Substitutions in a minibinder against an XRE family transcriptional regulator

The target was an XRE family transcriptional regulator from Bacteroidota, possibly a single domain of it.

Target sequence: MGRKPNYKDEEGLKAFGKRLRELRLEKGVTQESLAYSTDLALSQIGRIERGEIGASISFVFLFASTLGVEPKDFFDFKKESVQK

Starting binder sequence: SEDEMIELNEDQKEAFKEIHPTILEAVQEAEVDPETSMTIHRILLRVFNRLIKQGRDLDEIKRIVIRVLNIILRALQQ

Here is the predicted structure of the unmutated complex.
Amino acid sequence: MGRKPNYKDEEGLKAFGKRLRELRLEKGVTQESLAYSTDLALSQIGRIERGEIGASISFVFLFASTLGVEPKDFFDFKKESVQK
Amino acid sequence: SEDEMIELNEDQKEAFKEIHPTILEAVQEAEVDPETSMTIHRILLRVFNRLIKQGRDLDEIKRIVIRVLNIILRALQQ
């Protein structure tokens, strides 16, 4: 839906999308296979990965099961690694 | 290209969702590199779509796709 950009919202969406893309590529899964497996349009997968739109929490769990990762792995970005 | 997506009905979508975990697990267990894994996914999607277009039975489609997967992985282990 319409949203006023701010760094927190955009930063979060881009971080999630980046992790989704990284994990998908690490598992060697194509966007097409992910789209078929999650019942999302191919364009929606691309937009989510680029941080242009978000995914509902239920889709986060579906992405995790589809890729064979834990939901928490999508949130293992810079904010989580700061503790080093 | 042959890996273009097609419009699937609900039963056809469910059939693909059922075989995807098997594909993922088999590729991971075979320790295939990610680029080769993506090629395998493209091949299997192409086979799936072709069989769907032929109007084949969904249980048969699932079995054929998995058989093709295993043939490919066995060949890569040579």

Every structure and effect described here was predicted, and none rests on a binding measurement.

The first mutant combined p.Met5Glu and p.Ile61Val. Met5, in the binder's N-terminal loop, had packed against target Glu32, Tyr36 and Leu42, while Ile61 in helix 3 had no steady target contact. The modelled interaction got weaker than that of the starting design, which remained the baseline. No reliable pose emerged. A carboxylate beside target Glu32 might have been repelled, although the valine could also have contributed.

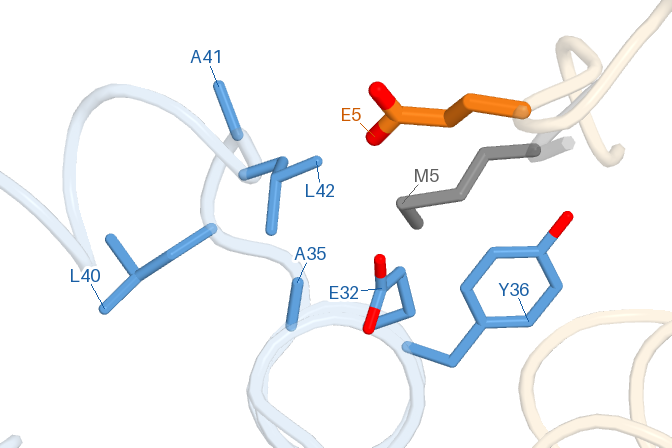
The site of p.Met5Glu near target Glu32, Tyr36 and Leu42, with the old side chain gray, the new one orange and target residues blue. Only one of the repeated predictions is pictured each time, with dashes for its possible hydrogen bonds; the text goes by what most predictions agree on, which may be fewer bonds.

The substitution p.Val68Thr changed a helix 3 residue that made no lasting contact with the target. It was predicted to improve binding and became the baseline. Thr68 also stayed off the interface, but binder Met38 now packed against target Val29, and binder His41 against target Ser33. Exchanging a methyl group for a hydroxyl presumably acted indirectly, through the binder's own fold.

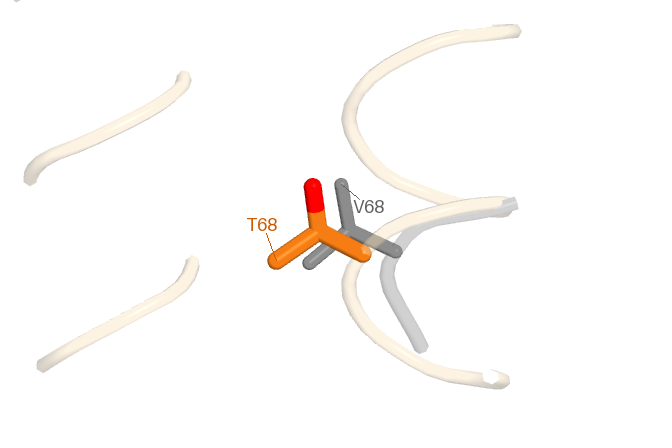
The site of p.Val68Thr, with no target residue close enough to draw.

Next, p.His20Gln and p.Leu24Tyr altered helix 1. His20 had rested on target Val29, Ser37 and Thr66, hydrogen bonding to Ser37 and the Thr66 backbone, and Leu24 had touched target Leu67. By the model, this mutant was far less likely to bind, and it was dropped. It could not be placed with confidence. Loss of the ring at 20 or crowding by tyrosine at 24 may have been responsible.

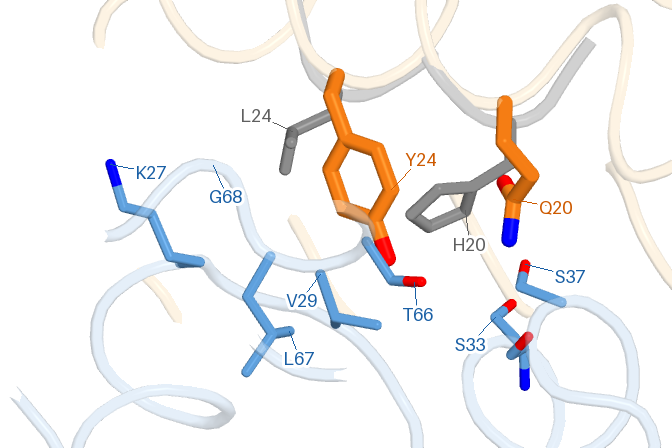
The sites of p.His20Gln and p.Leu24Tyr beside target Val29, Ser37, Thr66 and Leu67.

Another mutant paired p.Phe16Tyr with p.His20Phe. Phe16 had lain against target Ser33 and Tyr36, and His20 had its packing and hydrogen bonds around target Ser37 and Thr66. The result was a better predicted binder, and both substitutions were kept. Tyr16 hydrogen bonded to target Ser33 and packed on Tyr36 and Ser37. Phe20 still covered target Val29, Ser37 and Thr66 without the histidine's hydrogen bonds, while binder Met38 lost its contact with Val29. A ring at 20 apparently mattered more than those bonds, though neither substitution could be credited alone.

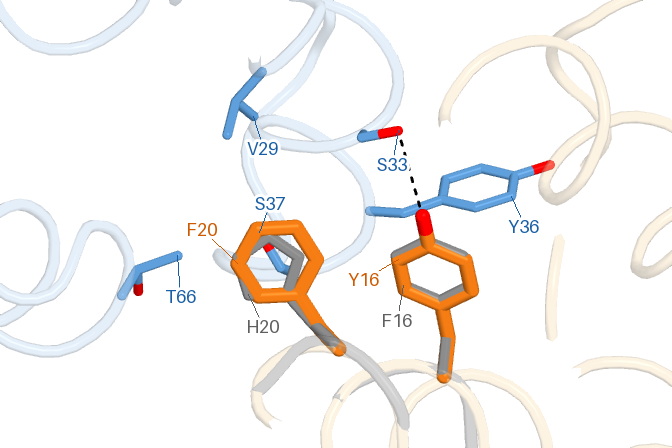
The sites of p.Phe16Tyr and p.His20Phe against target Val29, Ser33, Tyr36, Ser37 and Thr66.

With p.Lys17Ile and p.Asn49Ile, two polar residues became branched and hydrophobic. Lys17 had leaned on target Ser37, and Asn49 in helix 2 had both packed against and hydrogen bonded to target Tyr36. The modelled interaction got much weaker, so the baseline stood. The complex had no dependable pose. Isoleucine cannot replace the amide's hydrogen bond, which may have been part of the cost.

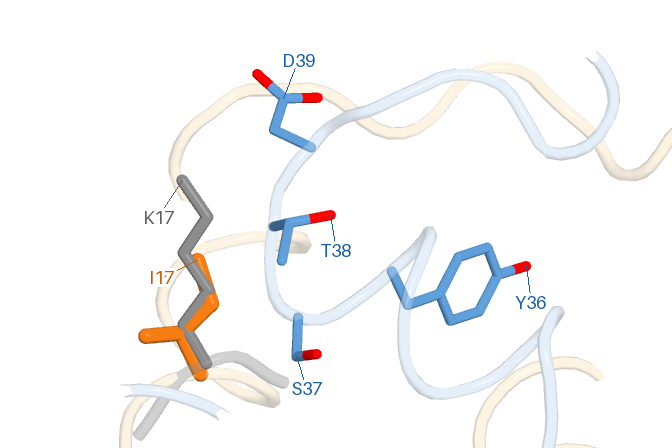
The site of p.Lys17Ile near target Tyr36, Ser37 and Asp39.

The pair p.Met5Arg and p.Ile6Met lay in the N-terminal loop, where Met5 had covered target Glu32, Tyr36 and Leu42, and the Ile6 backbone had hydrogen bonded to Tyr36. Predicted binding was about unchanged, and the pair was not adopted. Arg5 held no steady contact, Met6 only grazed Tyr36, and binder Tyr16 lost its hydrogen bond to target Ser33 and its packing on target Ser37. The contacts did not explain why these losses cost so little.

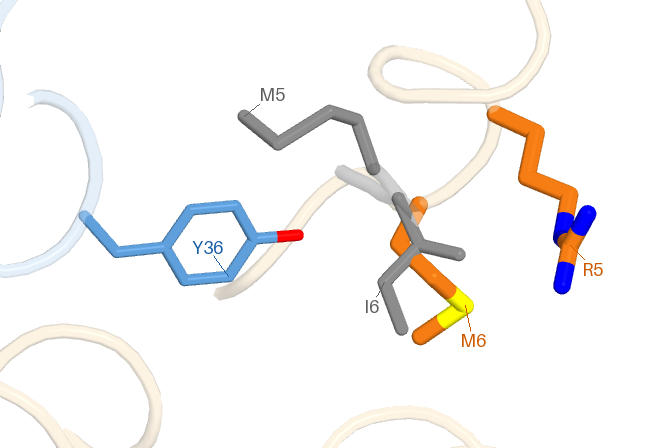
The sites of p.Met5Arg and p.Ile6Met with target Tyr36.

In helix 2, p.Pro34Ala was combined with p.Phe48Met. Pro34 had only brushed target Leu25, Glu26 and Gly28, whereas Phe48 had packed against target Tyr36. The pair was predicted to impair binding severely and was discarded. Ala34 remained peripheral, Met48 made no lasting contact, and binder Asn49 lost both its packing and its hydrogen bond with Tyr36. Binder Met5 and Met38 gained contacts with target Ala35 and Val29, respectively. Weakened support for Tyr36 was a plausible cause, although removing the proline could also have mattered.

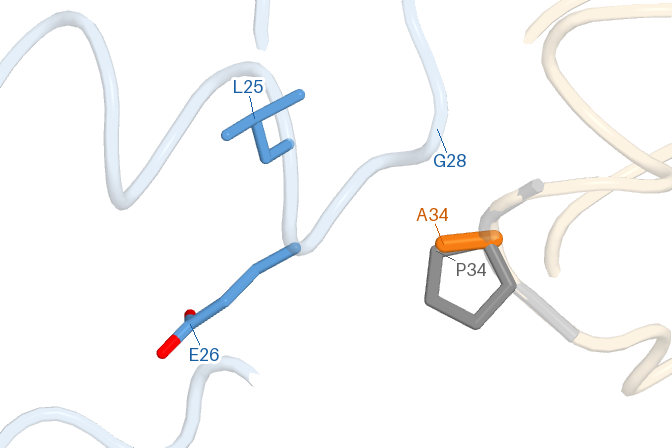
The site of p.Pro34Ala near target Leu25, Glu26 and Gly28.

The substitutions p.Lys13Pro and p.Phe20Ala replaced a lysine that formed a salt bridge with target Asp39 and the ring lying on target Val29, Ser37 and Thr66. This was a far poorer predicted binder and was not kept. No convincing pose was found. Proline removes the charge and can distort a helix, while alanine leaves a ring's space mostly empty, so either could have done the damage.

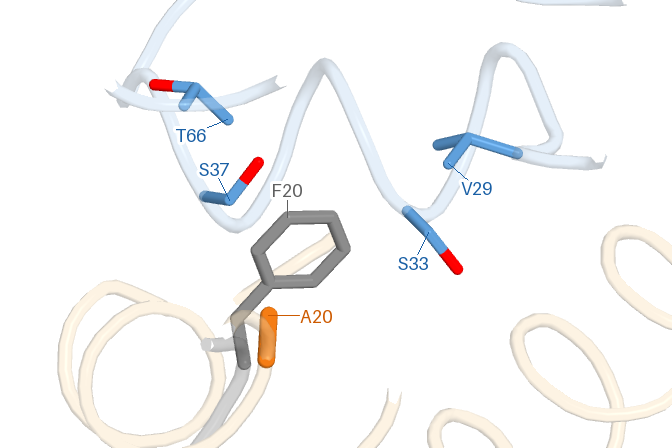
The site of p.Phe20Ala facing target Val29, Ser33, Ser37 and Thr66.

A further mutant joined p.Lys17Ser to p.Phe48Met, at residues that had packed against target Ser37 and Tyr36, respectively. The model rated it much less likely to bind, and the baseline was retained. Its placement was uncertain. Both mutants carrying Met48 had fared badly, which suggested a need for the aromatic ring, but each also carried another substitution.

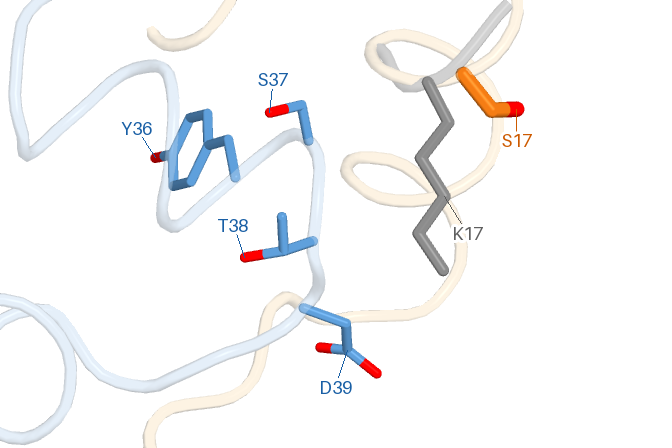
The site of p.Lys17Ser near target Tyr36, Ser37 and Asp39.

On its own, p.Phe20Leu exchanged the ring against target Val29, Ser37 and Thr66 for an aliphatic side chain. The modelled interaction got far weaker, and Phe20 stayed. There was no trustworthy pose. Here the effect belonged to one position, and hydrophobicity was evidently not enough. Since histidine and phenylalanine had both been accommodated, this patch probably favored a flat ring.

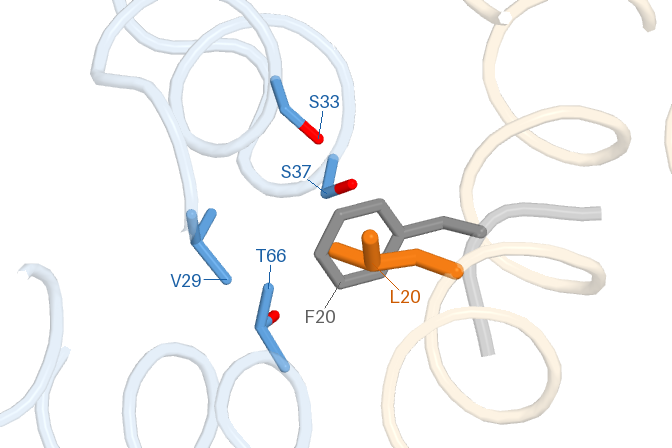
The site of p.Phe20Leu beside target Val29, Ser33, Ser37 and Thr66.

The single substitution p.Leu8Gln changed a loop residue that had rested on target Tyr36. It was predicted to impair binding greatly and was rejected. The binder no longer settled in a confident position. Glutamine is similar in size but polar, so the likely loss was nonpolar cover for the tyrosine ring, perhaps along with the shape of the loop.

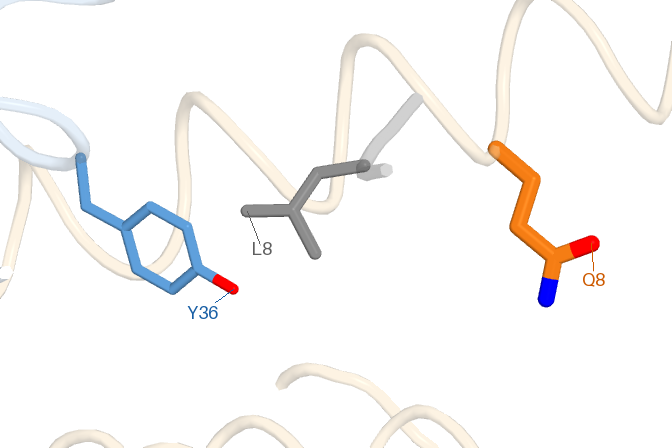
The site of p.Leu8Gln next to target Tyr36.

One mutant brought together p.Glu4Asn, p.Lys13Ala and p.Leu45Ile. Glu4 had scarcely reached target Tyr36, Lys13 had paired with target Asp39, and Leu45 had packed against target Glu32 and Tyr36. It was a much poorer predicted binder, leaving the baseline in place. The model gave no firm pose. The missing salt bridge and altered branching at 45 were both candidate causes.

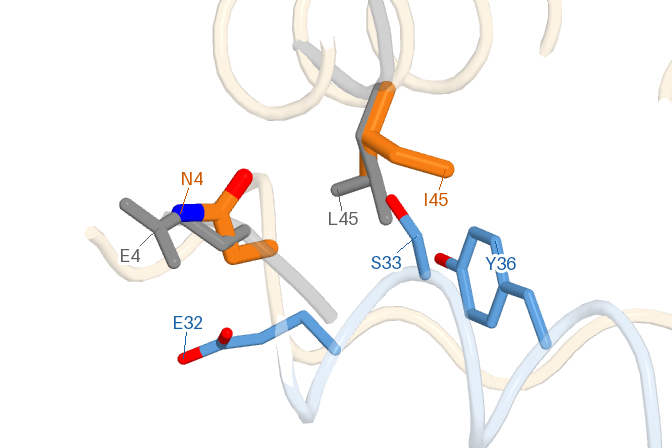
The sites of p.Leu45Ile and p.Glu4Asn near target Glu32, Ser33 and Tyr36.

The substitutions p.Glu14Lys and p.Lys53Arg, in helices 1 and 2, involved residues without steady target contacts. The modelled interaction got stronger, and both entered the baseline. Neither new side chain engaged the target, but binder Ser37 gained a hydrogen bond to the backbone of target Lys27. A more positive helix 1 might have suited nearby target Asp39, though no direct contact supported that idea.

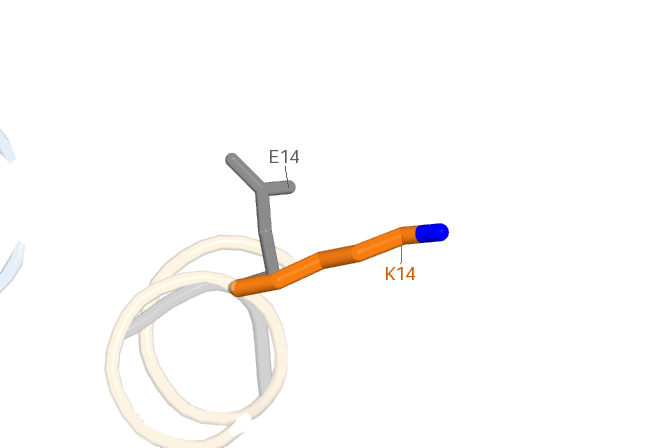
The site of p.Glu14Lys, with no target residue within drawing range.

Then p.Phe20Gln was tested with p.Ser37Glu. Phe20 had covered target Val29, Ser37 and Thr66, while the binder's own Ser37 had sat against target Gly28 and hydrogen bonded to the Lys27 and Gly28 backbone. By the model, the mutant was far less likely to bind, and it was set aside. No pose was reliable. Besides the loss of the ring, a long, charged glutamate may have fitted badly where serine approached the backbone closely.

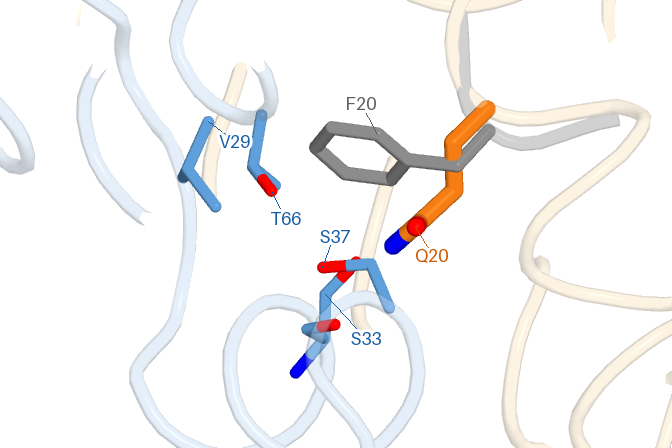
The site of p.Phe20Gln facing target Val29, Ser33, Ser37 and Thr66.

The combination of p.Lys17Met and p.Phe20Glu changed a lysine that in this baseline touched target Ser37 and Asp39, and the ring on target Val29, Ser37 and Thr66. A large impairment of binding was predicted, so neither was carried forward. The pose was unresolved. Burying a carboxylate at 20 would probably be costly, and methionine also removed a positive charge near Asp39.

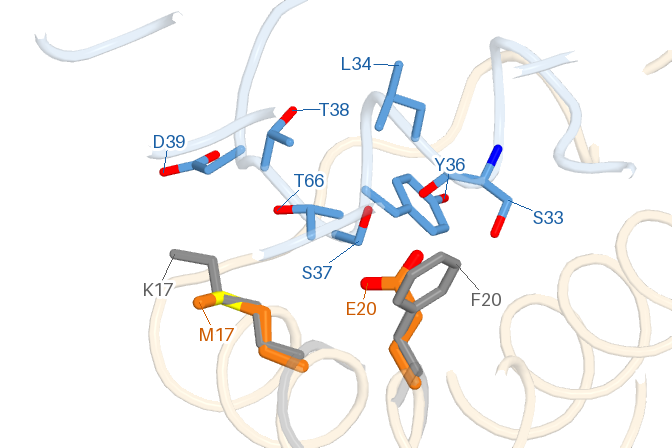
The sites of p.Lys17Met and p.Phe20Glu near target Ser37, Asp39 and Thr66.

Another mutant carried p.Met5Pro, p.Asn9Thr and p.Ile71Leu. Of the original residues, only Met5 had steady contacts, with target Glu32, Tyr36 and Leu42. It proved a poorer predicted binder and was not retained. Pro5 just skimmed Tyr36, and Thr9 and Leu71 stayed off the target. Binder Arg42 gained packing on target Thr30, but binder Ile6 lost its backbone hydrogen bond to Tyr36, and binder Tyr16 lost its hydrogen bond to target Ser33 and its packing on target Ser37. Proline may have reshaped the loop unfavorably.

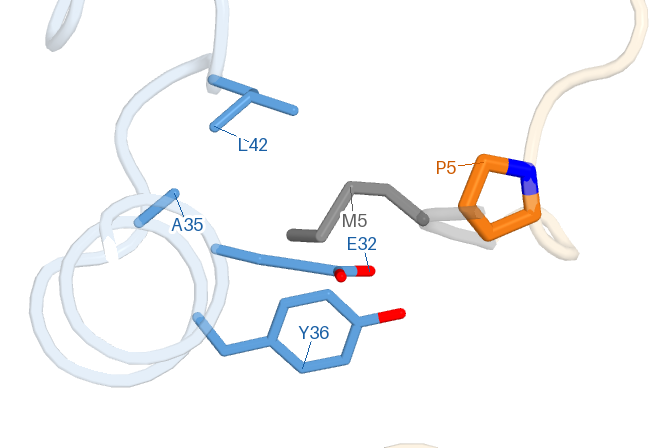
The site of p.Met5Pro beside target Glu32, Ala35, Tyr36 and Leu42.

The substitutions p.Glu18Gln, p.Asp57Ser and p.Ile71Arg fell in helix 1, a loop and helix 3, all at positions lacking steady target contacts. This mutant was more likely to bind, by the model, and became the baseline. The new residues made no lasting contacts either, and binder Ser37 lost its hydrogen bond to target Lys27. All three made the binder's net charge more positive, which may have helped, but the contacts left the gain unexplained.

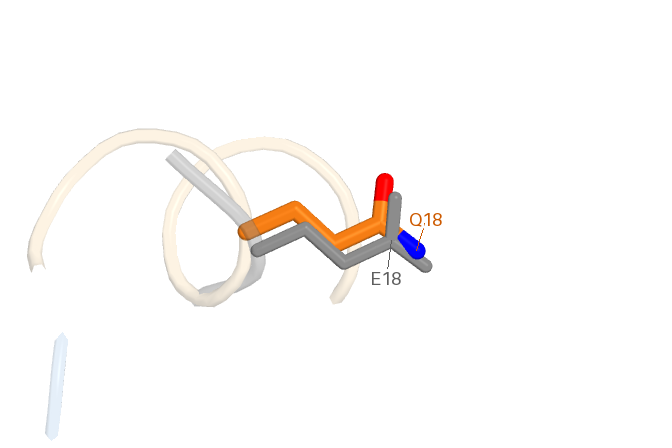
The site of p.Glu18Gln, with no target residue near enough to show.

Tested alone, p.Met5Gln put an amide in place of the thioether that lay on target Glu32, Tyr36 and Leu42. The modelled interaction got weaker, and Met5 was kept. Gln5 still packed against Tyr36 and hydrogen bonded to the Leu42 backbone, but no longer packed on Glu32 or Leu42. The new bond apparently did not repay that loss, although the earlier mutant with Arg5 and Met6 had given up the same packing with no clear penalty.

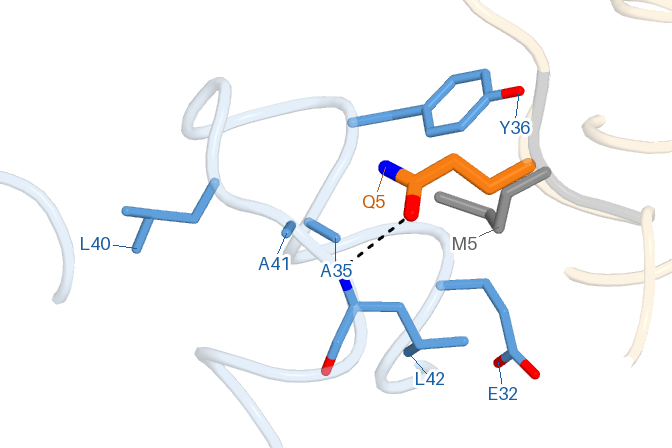
The site of p.Met5Gln among target Glu32, Tyr36 and Leu42.

The pair p.Met5Phe and p.Lys13Met replaced the methionine on target Glu32, Tyr36 and Leu42 and the lysine paired with target Asp39. It was predicted to impair binding strongly, and the baseline was unchanged. Phe5 kept the old contacts and added target Ala35, while Met13 packed on Tyr36 and Asp39 without a salt bridge. Binder His41 lost its hydrogen bond to target Ser33, and binder Phe48 its contact with Tyr36. The added packing probably could not offset the lost charge pair and the disturbance along helix 2.

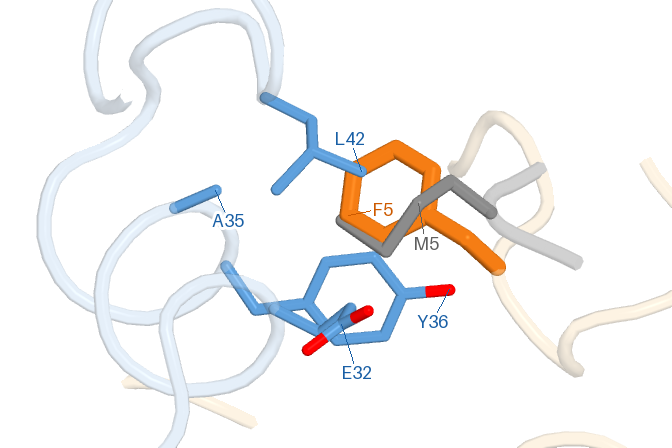
The site of p.Met5Phe against target Glu32, Ala35, Tyr36 and Leu42.

The best design therefore carried p.Glu14Lys, p.Phe16Tyr, p.Glu18Gln, p.His20Phe, p.Lys53Arg, p.Asp57Ser, p.Val68Thr and p.Ile71Arg. It was a far better predicted binder than the starting design, with a confidently modelled interface.

Final binder sequence: SEDEMIELNEDQKKAYKQIFPTILEAVQEAEVDPETSMTIHRILLRVFNRLIRQGRSLDEIKRIVIRTLNRILRALQQ

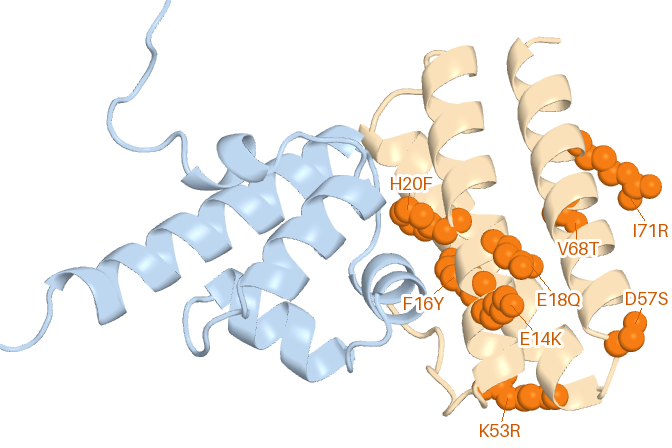
The final complex, with the target pale blue, the binder pale orange and side chains that differ from the start as orange spheres.

Overall, the predictions favored a binder that enclosed target Tyr36, using nonpolar Met5, Leu8, Leu45 and Phe48, the ring of Tyr16, and hydrogen bonds from Asn49 and the Ile6 backbone. They favored an aromatic ring at binder position 20 over target Val29, Ser37 and Thr66, with Leu24 alongside on target Leu67. Binder Tyr16 and His41 supplied hydrogen bonds to target Ser33, while the binder's small Ser37 and the Met38 backbone held target Gly28. Lysines at binder positions 13 and 17, near target Asp39, appeared worth keeping, although neither was changed alone.

The clearest things to avoid were leucine at 20 and glutamine at 8, and less severely glutamine at 5. Mutants with other non-aromatic residues at 20, or methionine at 48, also fared badly, always alongside other substitutions. Away from the interface, the predictions favored several polar or charge-raising substitutions, for reasons that remained uncertain.